Antibody Fv variants against a Terrabacteria CaMKII association-domain protein

A phenylalanine on a target helix, ringed by aromatic side chains from both antibody chains, marks the centre of this site. The target is a Terrabacteria group protein containing a calcium/calmodulin-dependent protein kinase II (CaMKII) association domain.

Target sequence: MANNPGTTEEEIWNTLHRHLHSVFSRDVATYKATTGEDLSLYEWFITPHRQDGLDFHFFMIKHGWAGTDANFRYDLWEPRLQLYGTPGAETTAVVSYTFMLSVATADETITHRQHNESRVLIKGEHGWQIVHVHKSPSWAAPYQAG

Starting Fv: VH: QVQLQESGPGLVKPSETLSLTCTVSGFITSDDYFHWVRQAPGKGLEWLGVIFKSGYTQYNTPFTSRLTISVDTSKNQFSLKLSSVTAADTAVYYCARSDIDDGAHWGQGTLVTVSS VL: EIVLTQSPDFQSVTPKEKVTITCRASQSVSKSLHWYQQKPDQSPKLLIKHVSTLESGIPSRFSGSGSGTDFTLTINSLEAEDAATYYCQQEKGFPFTFGQGTKLEIK

Backbone model:
Amino acid sequence: MANNPGTTEEEIWNTLHRHLHSVFSRDVATYKATTGEDLSLYEWFITPHRQDGLDFHFFMIKHGWAGTDANFRYDLWEPRLQLYGTPGAETTAVVSYTFMLSVATADETITHRQHNESRVLIKGEHGWQIVHVHKSPSWAAPYQAG
Amino acid sequence: QVQLQESGPGLVKPSETLSLTCTVSGFITSDDYFHWVRQAPGKGLEWLGVIFKSGYTQYNTPFTSRLTISVDTSKNQFSLKLSSVTAADTAVYYCARSDIDDGAHWGQGTLVTVSS
Amino acid sequence: EIVLTQSPDFQSVTPKEKVTITCRASQSVSKSLHWYQQKPDQSPKLLIKHVSTLESGIPSRFSGSGSGTDFTLTINSLEAEDAATYYCQQEKGFPFTFGQGTKLEIK
């Protein structure tokens, strides 16, 4: 039971990056490989309600709802990884960051979107998979005084 | 071949609830999503709503207060209930299945007439 | 709500001629635009998905083009069996919507 902390951390970040890129590249196969079938997700700009399962996300990826028709770049700001489980055999990870997406369209317009994300990953039979996602606005607190 | 069949009463009285079931032959997977679409006589297609295998639904705006779509994966069925019907709800009702490869298969449609 | 407007509403066409039907969206639907054919007394049949990809079994005389807000269905060398009503549909945003339809008749 070998565990290299740098190797485990690298594996988790690599899984996340494959997953994120798959969403914006319409790569359903990679999305499936990096996501648990029992996914739960809050994504306020699509619906205020929790989304469960993968079926709506397959639809969104295939239909380009993530805005991936053009060149894109994303950045994770202030990334943090928390590992849980037996040292050397961790099974649970939480990743948190501010997500920024930059998209250049054919008319050379560049747009930016950003929000906070947290994700829970579980180490399963076929590697790490994302099982929970929560997204929230990053530009204002909803209960700030006027 | 994937096949869909609508079933339900062809005649519904005003103010009552229209209830239809769509039976899907073959295997339903998380790659599938299901629509109800209607077509009034001599008119175009009107999308009513969609349901995913997970039960996630979206309804066309005029119907949000009257329409319920549900799925029973154990029976390979999904259903439509439209409450408080009027003559304006007379139409051919179609169920349809779309999948991850963006294929689409439609039932043959069933005419529902709203009349006293 | 994304409104799809087709042009023309109706067209009478001679066999073997080229037919062009347009669909304009009130806002960008990117490439999430599909075309359906409906013959009299039949259910709609998917012809083209995601702007330009032909559904399996659809003759190569059908093609689609466009992006964003302006889309075109083309039938090269029309055949008598192509007499039908054609609808565009978007799946970029809820509610999903159809165009009002374009009826083609054969002279």
């Amino acid at each position: 039971m070998a565990n290299n902390p740098g190797t485990t951390e690298e594996e988790i970040w690599n899984t996340l990056h494959r997953h994120l890129h798959s969403v914006f590249s319409r790569d359903v196969a990679t999305y499936k490989a990096t996501t648990g079938e029992d996914l739960s997700l809050y994504e306020w700009f699509i619906t205020p309600h929790r989304q469960d399962g993968l079926d709506f996300h397959f639809f969104m990826i295939k239909h380009g709802w993530a805005g991936t028709d053009a060149n894109f770049r994303y950045d994770l700001w202030e990334p943090r990884l928390q590992l849980y489980g037996t040292p050397g055999a961790e099974t649970t990870a939480v990743v948190s960051y501010t997500f920024m997406l930059s998209v250049a369209t054919a008319d050379e317009t560049i747009t930016h979107r950003q929000h906070n994300e947290s994700r829970v990953l579980i180490k399963g039979e076929h590697g790490w998979q994302i099982v929970h996602v929560h997204k929230s606005p990053s530009w204002a607190a909803p209960y700030q005084a006027g | 071949q994937v096949q869909l069949q609508e079933s339900g009463p062809g005649l519904v009285k005003p103010s009552e609830t229209l209830s239809l079931t769509c039976t899907v032959s073959g295997f339903i997977t998380s790659d599938d999503y299901f629509h109800w679409v209607r077509q009034a006589p001599g008119k175009g297609l009107e999308w009513l709503g969609v349901i995913f295998k997970s039960g996630y639904t979206q309804y066309n705006t005029p119907f949000t207060s009257r329409l319920t779509i549900s799925v029973d994966t154990s029976k390979n069925q999904f259903s439509l209930k439209l409450s408080s019907v009027t003559a304006a709800d007379t139409a051919v009702y179609y169920c349809a299945r779309s999948d991850i490869d963006d294929g689409a298969h439609w039932g043959q449609g069933t005419l529902v007439t709203v009349s006293s | 709500e994304i409104v799809l407007t087709q042009s023309p509403d109706f067209q009478s066409v001679t066999p073997k001629e080229k037919v062009t039907i347009t669909c304009r969206a009130s806002q960008s639907v990117s490439k999430s635009l599909h075309w359906y054919q409906q013959k009299p007394d039949q259910s709609p049949k998917l012809l083209i998905k995601h702007v330009s990809t032909l559904e399996s079994g659809i003759p190569s005389r059908f093609s689609g083009s466009g992006s964003g807000t302006d889309f075109t269905l083309t039938i090269n060398s029309l055949e008598a069996e192509d007499a039908a009503t054609y609808y565009c549909q978007q799946e970029k945003g809820f509610p999903f919507t159809f165009g009002q339809g374009t009826k083609l008749e054969i002279k």

All structures and binding effects here are computed, not measured. Numbering is sequential along each chain; antibody residues carry VH or VL, and unprefixed residues are the target's. The central phenylalanine is F59. Each design is built on and compared with the baseline, the best design so far, initially the starting Fv.

Design 1 combines VH D102->Y in CDR-H3 with VL E91->F in CDR-L3. The aspartate grazes H63, while the glutamate lies against F59 and hydrogen bonds to H63 and, through its backbone, W65. Predicted affinity decreases. No reliable complex emerges, so contacts cannot explain the loss, although phenylalanine cannot make the glutamate's side-chain hydrogen bond.

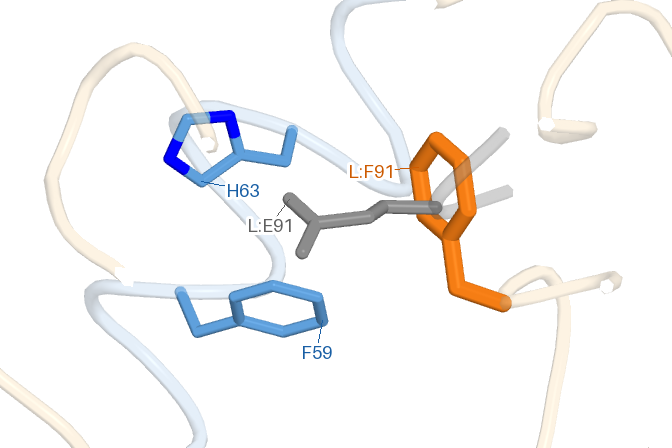
VL E91->F beside F59 and H63, with the old side chain gray, the new one orange and target residues blue. Dashes in these pictures mark polar contacts in a single prediction; the description keeps to bonds found in a majority of the models.

Design 2 makes two CDR-H1 substitutions, VH S30->D and VH D31->E. Both old residues brush F58, and the serine also brushes D55. The design ranks far higher and becomes the baseline. VH D30 now rests on F58, and VH E31 lightly touches V28 and F58. Better coverage of the F58 ring may account for the gain, though neither substitution is tested alone.

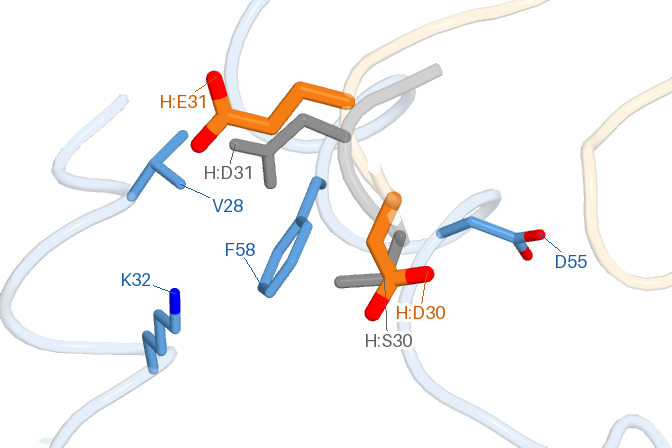
VH S30->D and VH D31->E with V28, K32, D55 and F58.

Design 3 carries VL S32->Y in CDR-L1 and VL K92->W in CDR-L3. The serine hydrogen bonds to H63, and the lysine to W65 and the G64 backbone. This pair is predicted to bind far worse. The tyrosine meets H63 and bonds to the K62 backbone, but the tryptophan only skims H63 and W65, and VL E91 loses its hold on F59, H63 and W65. Two large rings probably crowd this polar stretch.

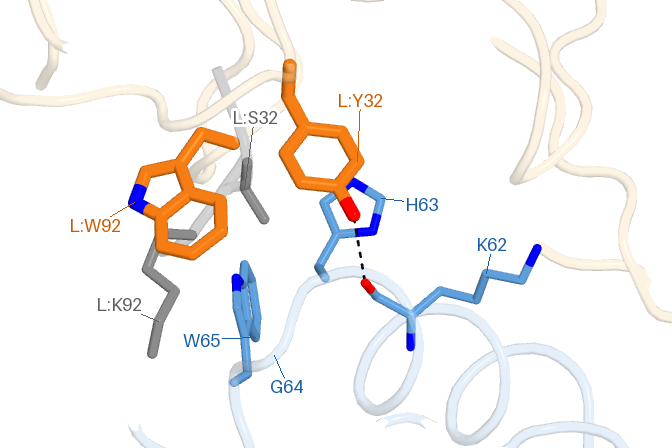
VL S32->Y and VL K92->W with K62, H63, G64 and W65.

Design 4 pairs VH E31->N with VH Y33->F in CDR-H1, where the glutamate sits loosely by V28 and F58 and the tyrosine lies on F59. It ranks far lower. With no dependable model of the complex, the cause is uncertain; the tyrosine hydroxyl or the length of VH 31 could matter.

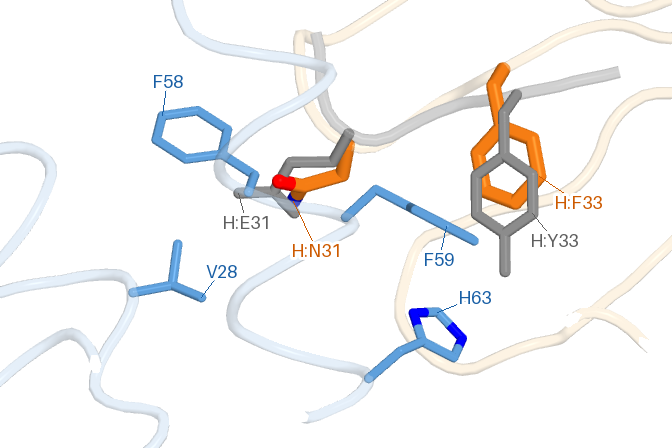
VH E31->N and VH Y33->F with V28, F58, F59 and H63.

In design 5, VH D30->I replaces a contact with F58, and VH F52->R replaces the CDR-H2 ring set against D55, F56 and F59. Predicted affinity decreases sharply. The Fv cannot be placed with confidence, plausibly because arginine brings a charge into an aromatic patch.

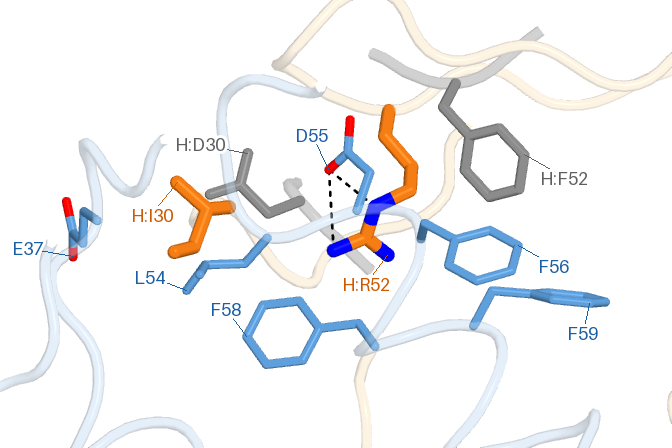
VH D30->I and VH F52->R near D55, F56, F58 and F59.

Design 6 introduces VL S32->T and VL E91->P. The serine hydrogen bonds to H63; the glutamate contacts F59 and H63 and bonds to W65 through its backbone. The result ranks lower. Threonine sits against H63, but proline scarcely reaches F59 or H63, and VL K92 and VL F94 lose contacts with W65. Proline, rigid and lacking a backbone NH, may distort CDR-L3.

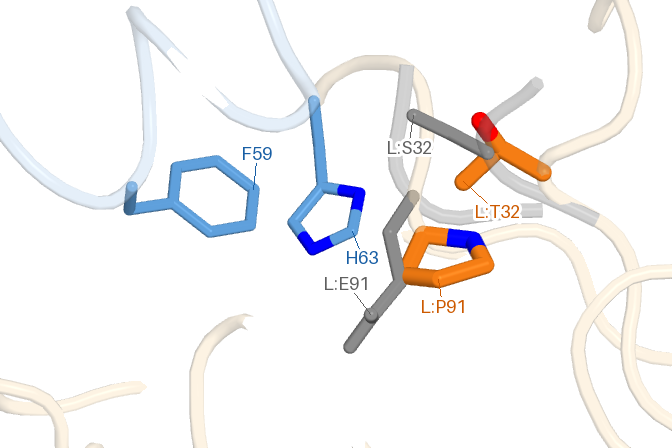
VL S32->T and VL E91->P with F59 and H63.

Design 7 has VH D30->S and, in CDR-L1, VL S30->G. The aspartate leans on F58, and the VL serine hydrogen bonds to R26 and D69. It is predicted to bind worse. VH S30 only grazes D55 and F58, the glycine makes no lasting contact, and VL S32 loses a hydrogen bond to H63. Shortening either side chain could be responsible.

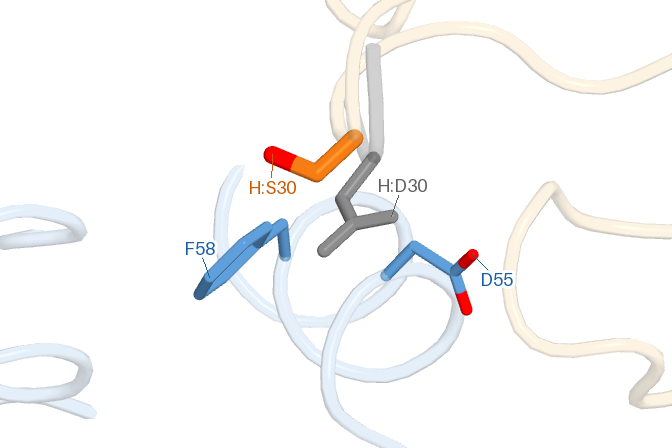
VH D30->S beside D55 and F58.

Design 8 joins VH F52->R to VL S30->D, changing the ring on D55, F56 and F59 and the serine bonded to R26 and D69. It ranks far lower and yields no trustworthy complex. Both designs with VH R52 behave this way despite different partners, which suggests that this position needs its hydrophobic ring.

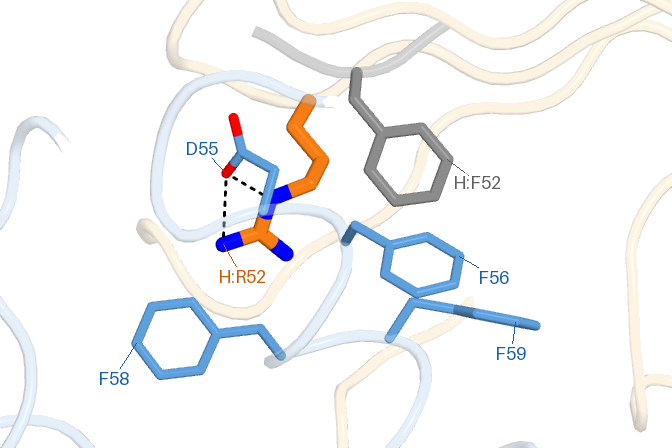
VH F52->R with D55, F56, F58 and F59.

Design 9 makes VH Y56->V in CDR-H2 and VL K31->D in CDR-L1. The tyrosine lies on F56, while the lysine hardly reaches D69. Predicted affinity increases, and both substitutions enter the baseline. Valine keeps the F56 contact, and the aspartate forms a salt bridge with R26. VL F94 gains F59, VL E91 trades its F59 and W65 contacts for a hydrogen bond to H63, and VL S32 releases the H63 backbone. Reversing the charge near R26 is a likely contributor, though the valine may also help.

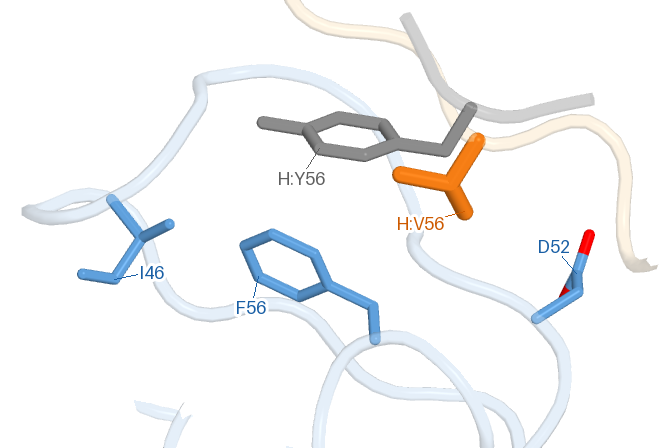
VH Y56->V with I46, D52 and F56.

Design 10 combines VH I100->L in CDR-H3 with VL D31->G. The isoleucine nestles among V28, F58, F59 and K62, its backbone bonded to H63, and the aspartate pairs with R26. The design is predicted to bind far worse. Leucine misses F59 and its backbone bond moves to K62, glycine gives up the salt bridge, and VL E91 loses its hydrogen bond to H63. Both the altered branching and the missing charge may count.

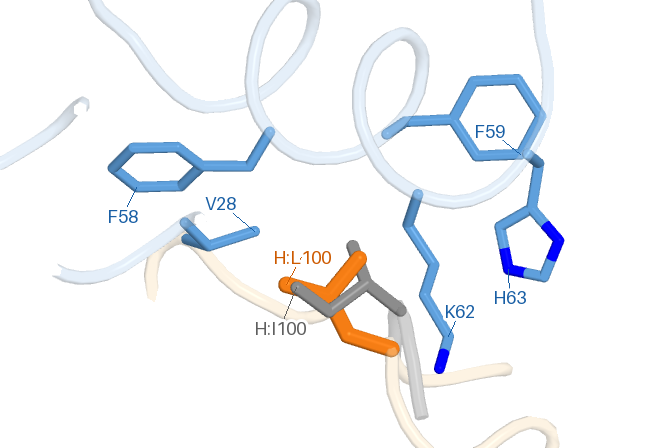
VH I100->L among V28, F58, F59, K62 and H63.

Design 11 carries VH Y33->L and VH S54->T. The tyrosine contacts F59, and the CDR-H2 serine holds D55 through side-chain and backbone hydrogen bonds. Predicted affinity decreases greatly. No convincing complex is available to show why, but leucine lacks the flat ring, and threonine's methyl could crowd D55.

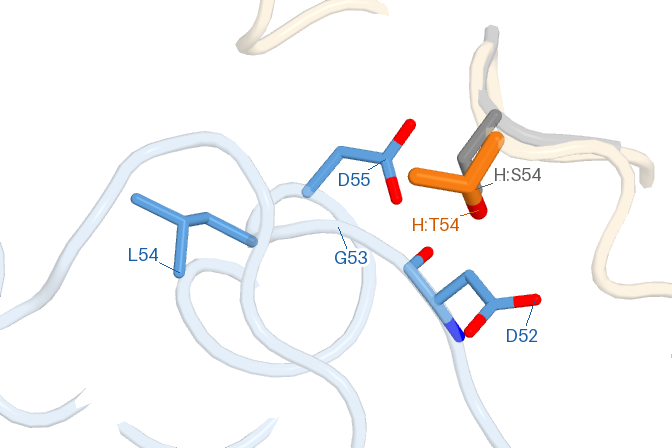
VH S54->T, laid onto the earlier design's pose, with D52, G53, L54 and D55.

In design 12, VH I100->T alters the side chain amid V28, F58, F59 and K62, and VL S30->D alters one that now just brushes G67. It ranks far lower. Threonine makes only a backbone hydrogen bond to K62. VL D30 bridges to R26, but VL D31 stops doing so. VH D102 gains a hydrogen bond to H63 as VL S32 loses one, and VH D101 loses its salt bridge with K62. The exchange at R26 probably adds little to offset the lost hydrophobic packing.

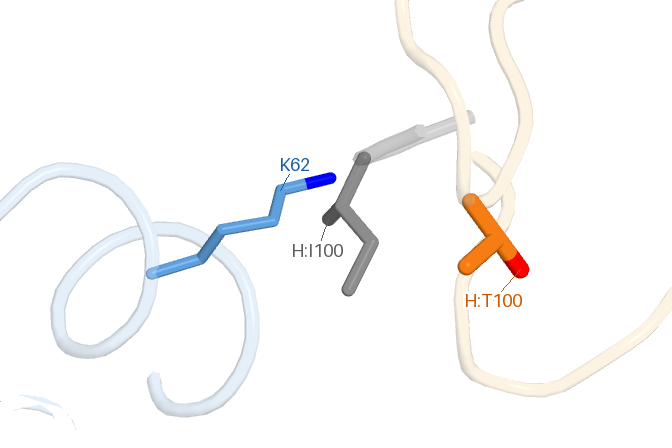
VH I100->T beside K62, with the old binder laid onto the new pose.

Design 13 pairs VH E31->L with VL S32->T. The glutamate by now rests on F58, and the serine hydrogen bonds to H63. This design is predicted to bind better and becomes the baseline. Leucine stays on F58, while threonine both bonds to H63 and presses against it. VL K92 gains contact with A66, and VL E91 lets go of H63. A nonpolar side chain plausibly suits F58, and threonine adds a methyl while keeping the hydroxyl. Its presence here also points to proline as the likelier liability in design 6.

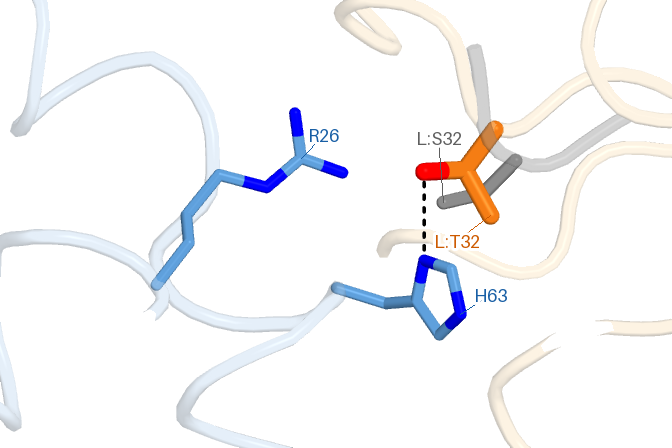
VL S32->T with R26 and H63.

Design 14 introduces VH S54->N and VL T32->L, replacing hydroxyls bonded to D55 and H63, respectively. Predicted affinity decreases. Asparagine keeps the backbone bond to D55 and reaches the D52 backbone, and leucine still touches H63, but both original side-chain hydrogen bonds are gone. VH I100 also loses V28. New contacts from VH D30 to D55, VH V56 to Q51 and VL E91 to H63 apparently do not compensate.

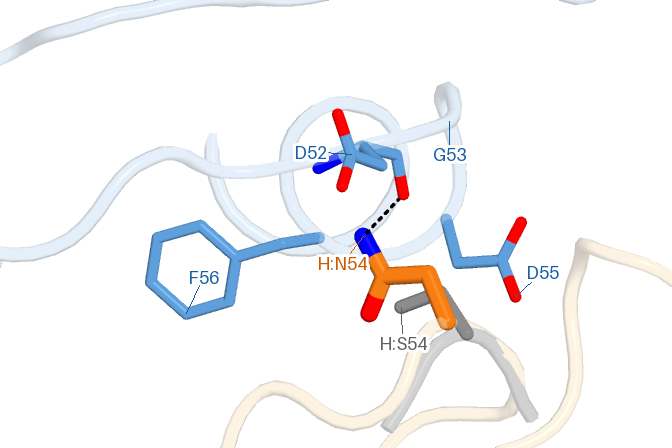
VH S54->N with D52, G53, D55 and F56.

Design 13 is the best overall, with a confidently modelled interface, and is predicted to bind far better than the start. Its net substitutions are VH S30->D, VH D31->L, VH Y56->V, VL K31->D and VL S32->T.

Final Fv: VH: QVQLQESGPGLVKPSETLSLTCTVSGFITDLDYFHWVRQAPGKGLEWLGVIFKSGVTQYNTPFTSRLTISVDTSKNQFSLKLSSVTAADTAVYYCARSDIDDGAHWGQGTLVTVSS VL: EIVLTQSPDFQSVTPKEKVTITCRASQSVSDTLHWYQQKPDQSPKLLIKHVSTLESGIPSRFSGSGSGTDFTLTINSLEAEDAATYYCQQEKGFPFTFGQGTKLEIK

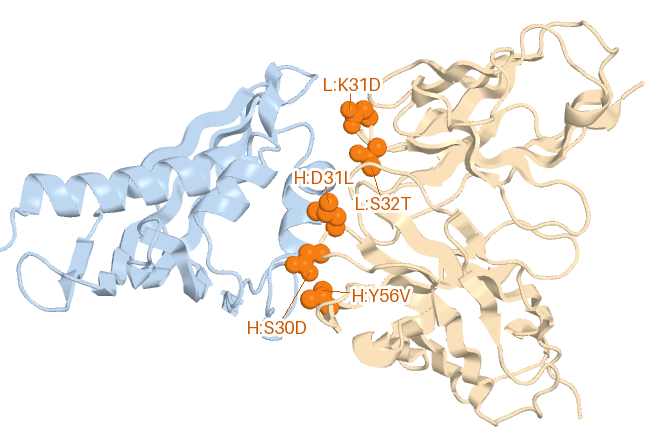
The final complex, target pale blue and binder pale orange, with side chains that differ from the start as orange spheres.

The predictions favor a hydrophobic cover over the target's helical phenylalanines. Aromatic VH Y33, VH F52, VL F94 and VL F96 surround F59, VH I100 spans V28, F58, F59 and K62, and a valine at VH 56 suffices against F56. VH L31 and VH D30 cover F58, the latter despite the like charge of nearby D55. Around this core they favor small hydroxyl side chains, VH S54 for D55 and VL T32 for H63, along with acids, VL D31 for R26 and VH D101 for K62. VL H50 flanks H63, and VL K92 bonds to the backbone of G64 and A66.

Because substitutions come in pairs, single-position advice remains an inference. Within that limit, the predictions disfavor arginine at VH 52, replacing VH Y33 or VH I100, enlarging VH S54, bulky residues at VL 32, rings at VL 91 or VL 92, and glycine at VL 30 or VL 31.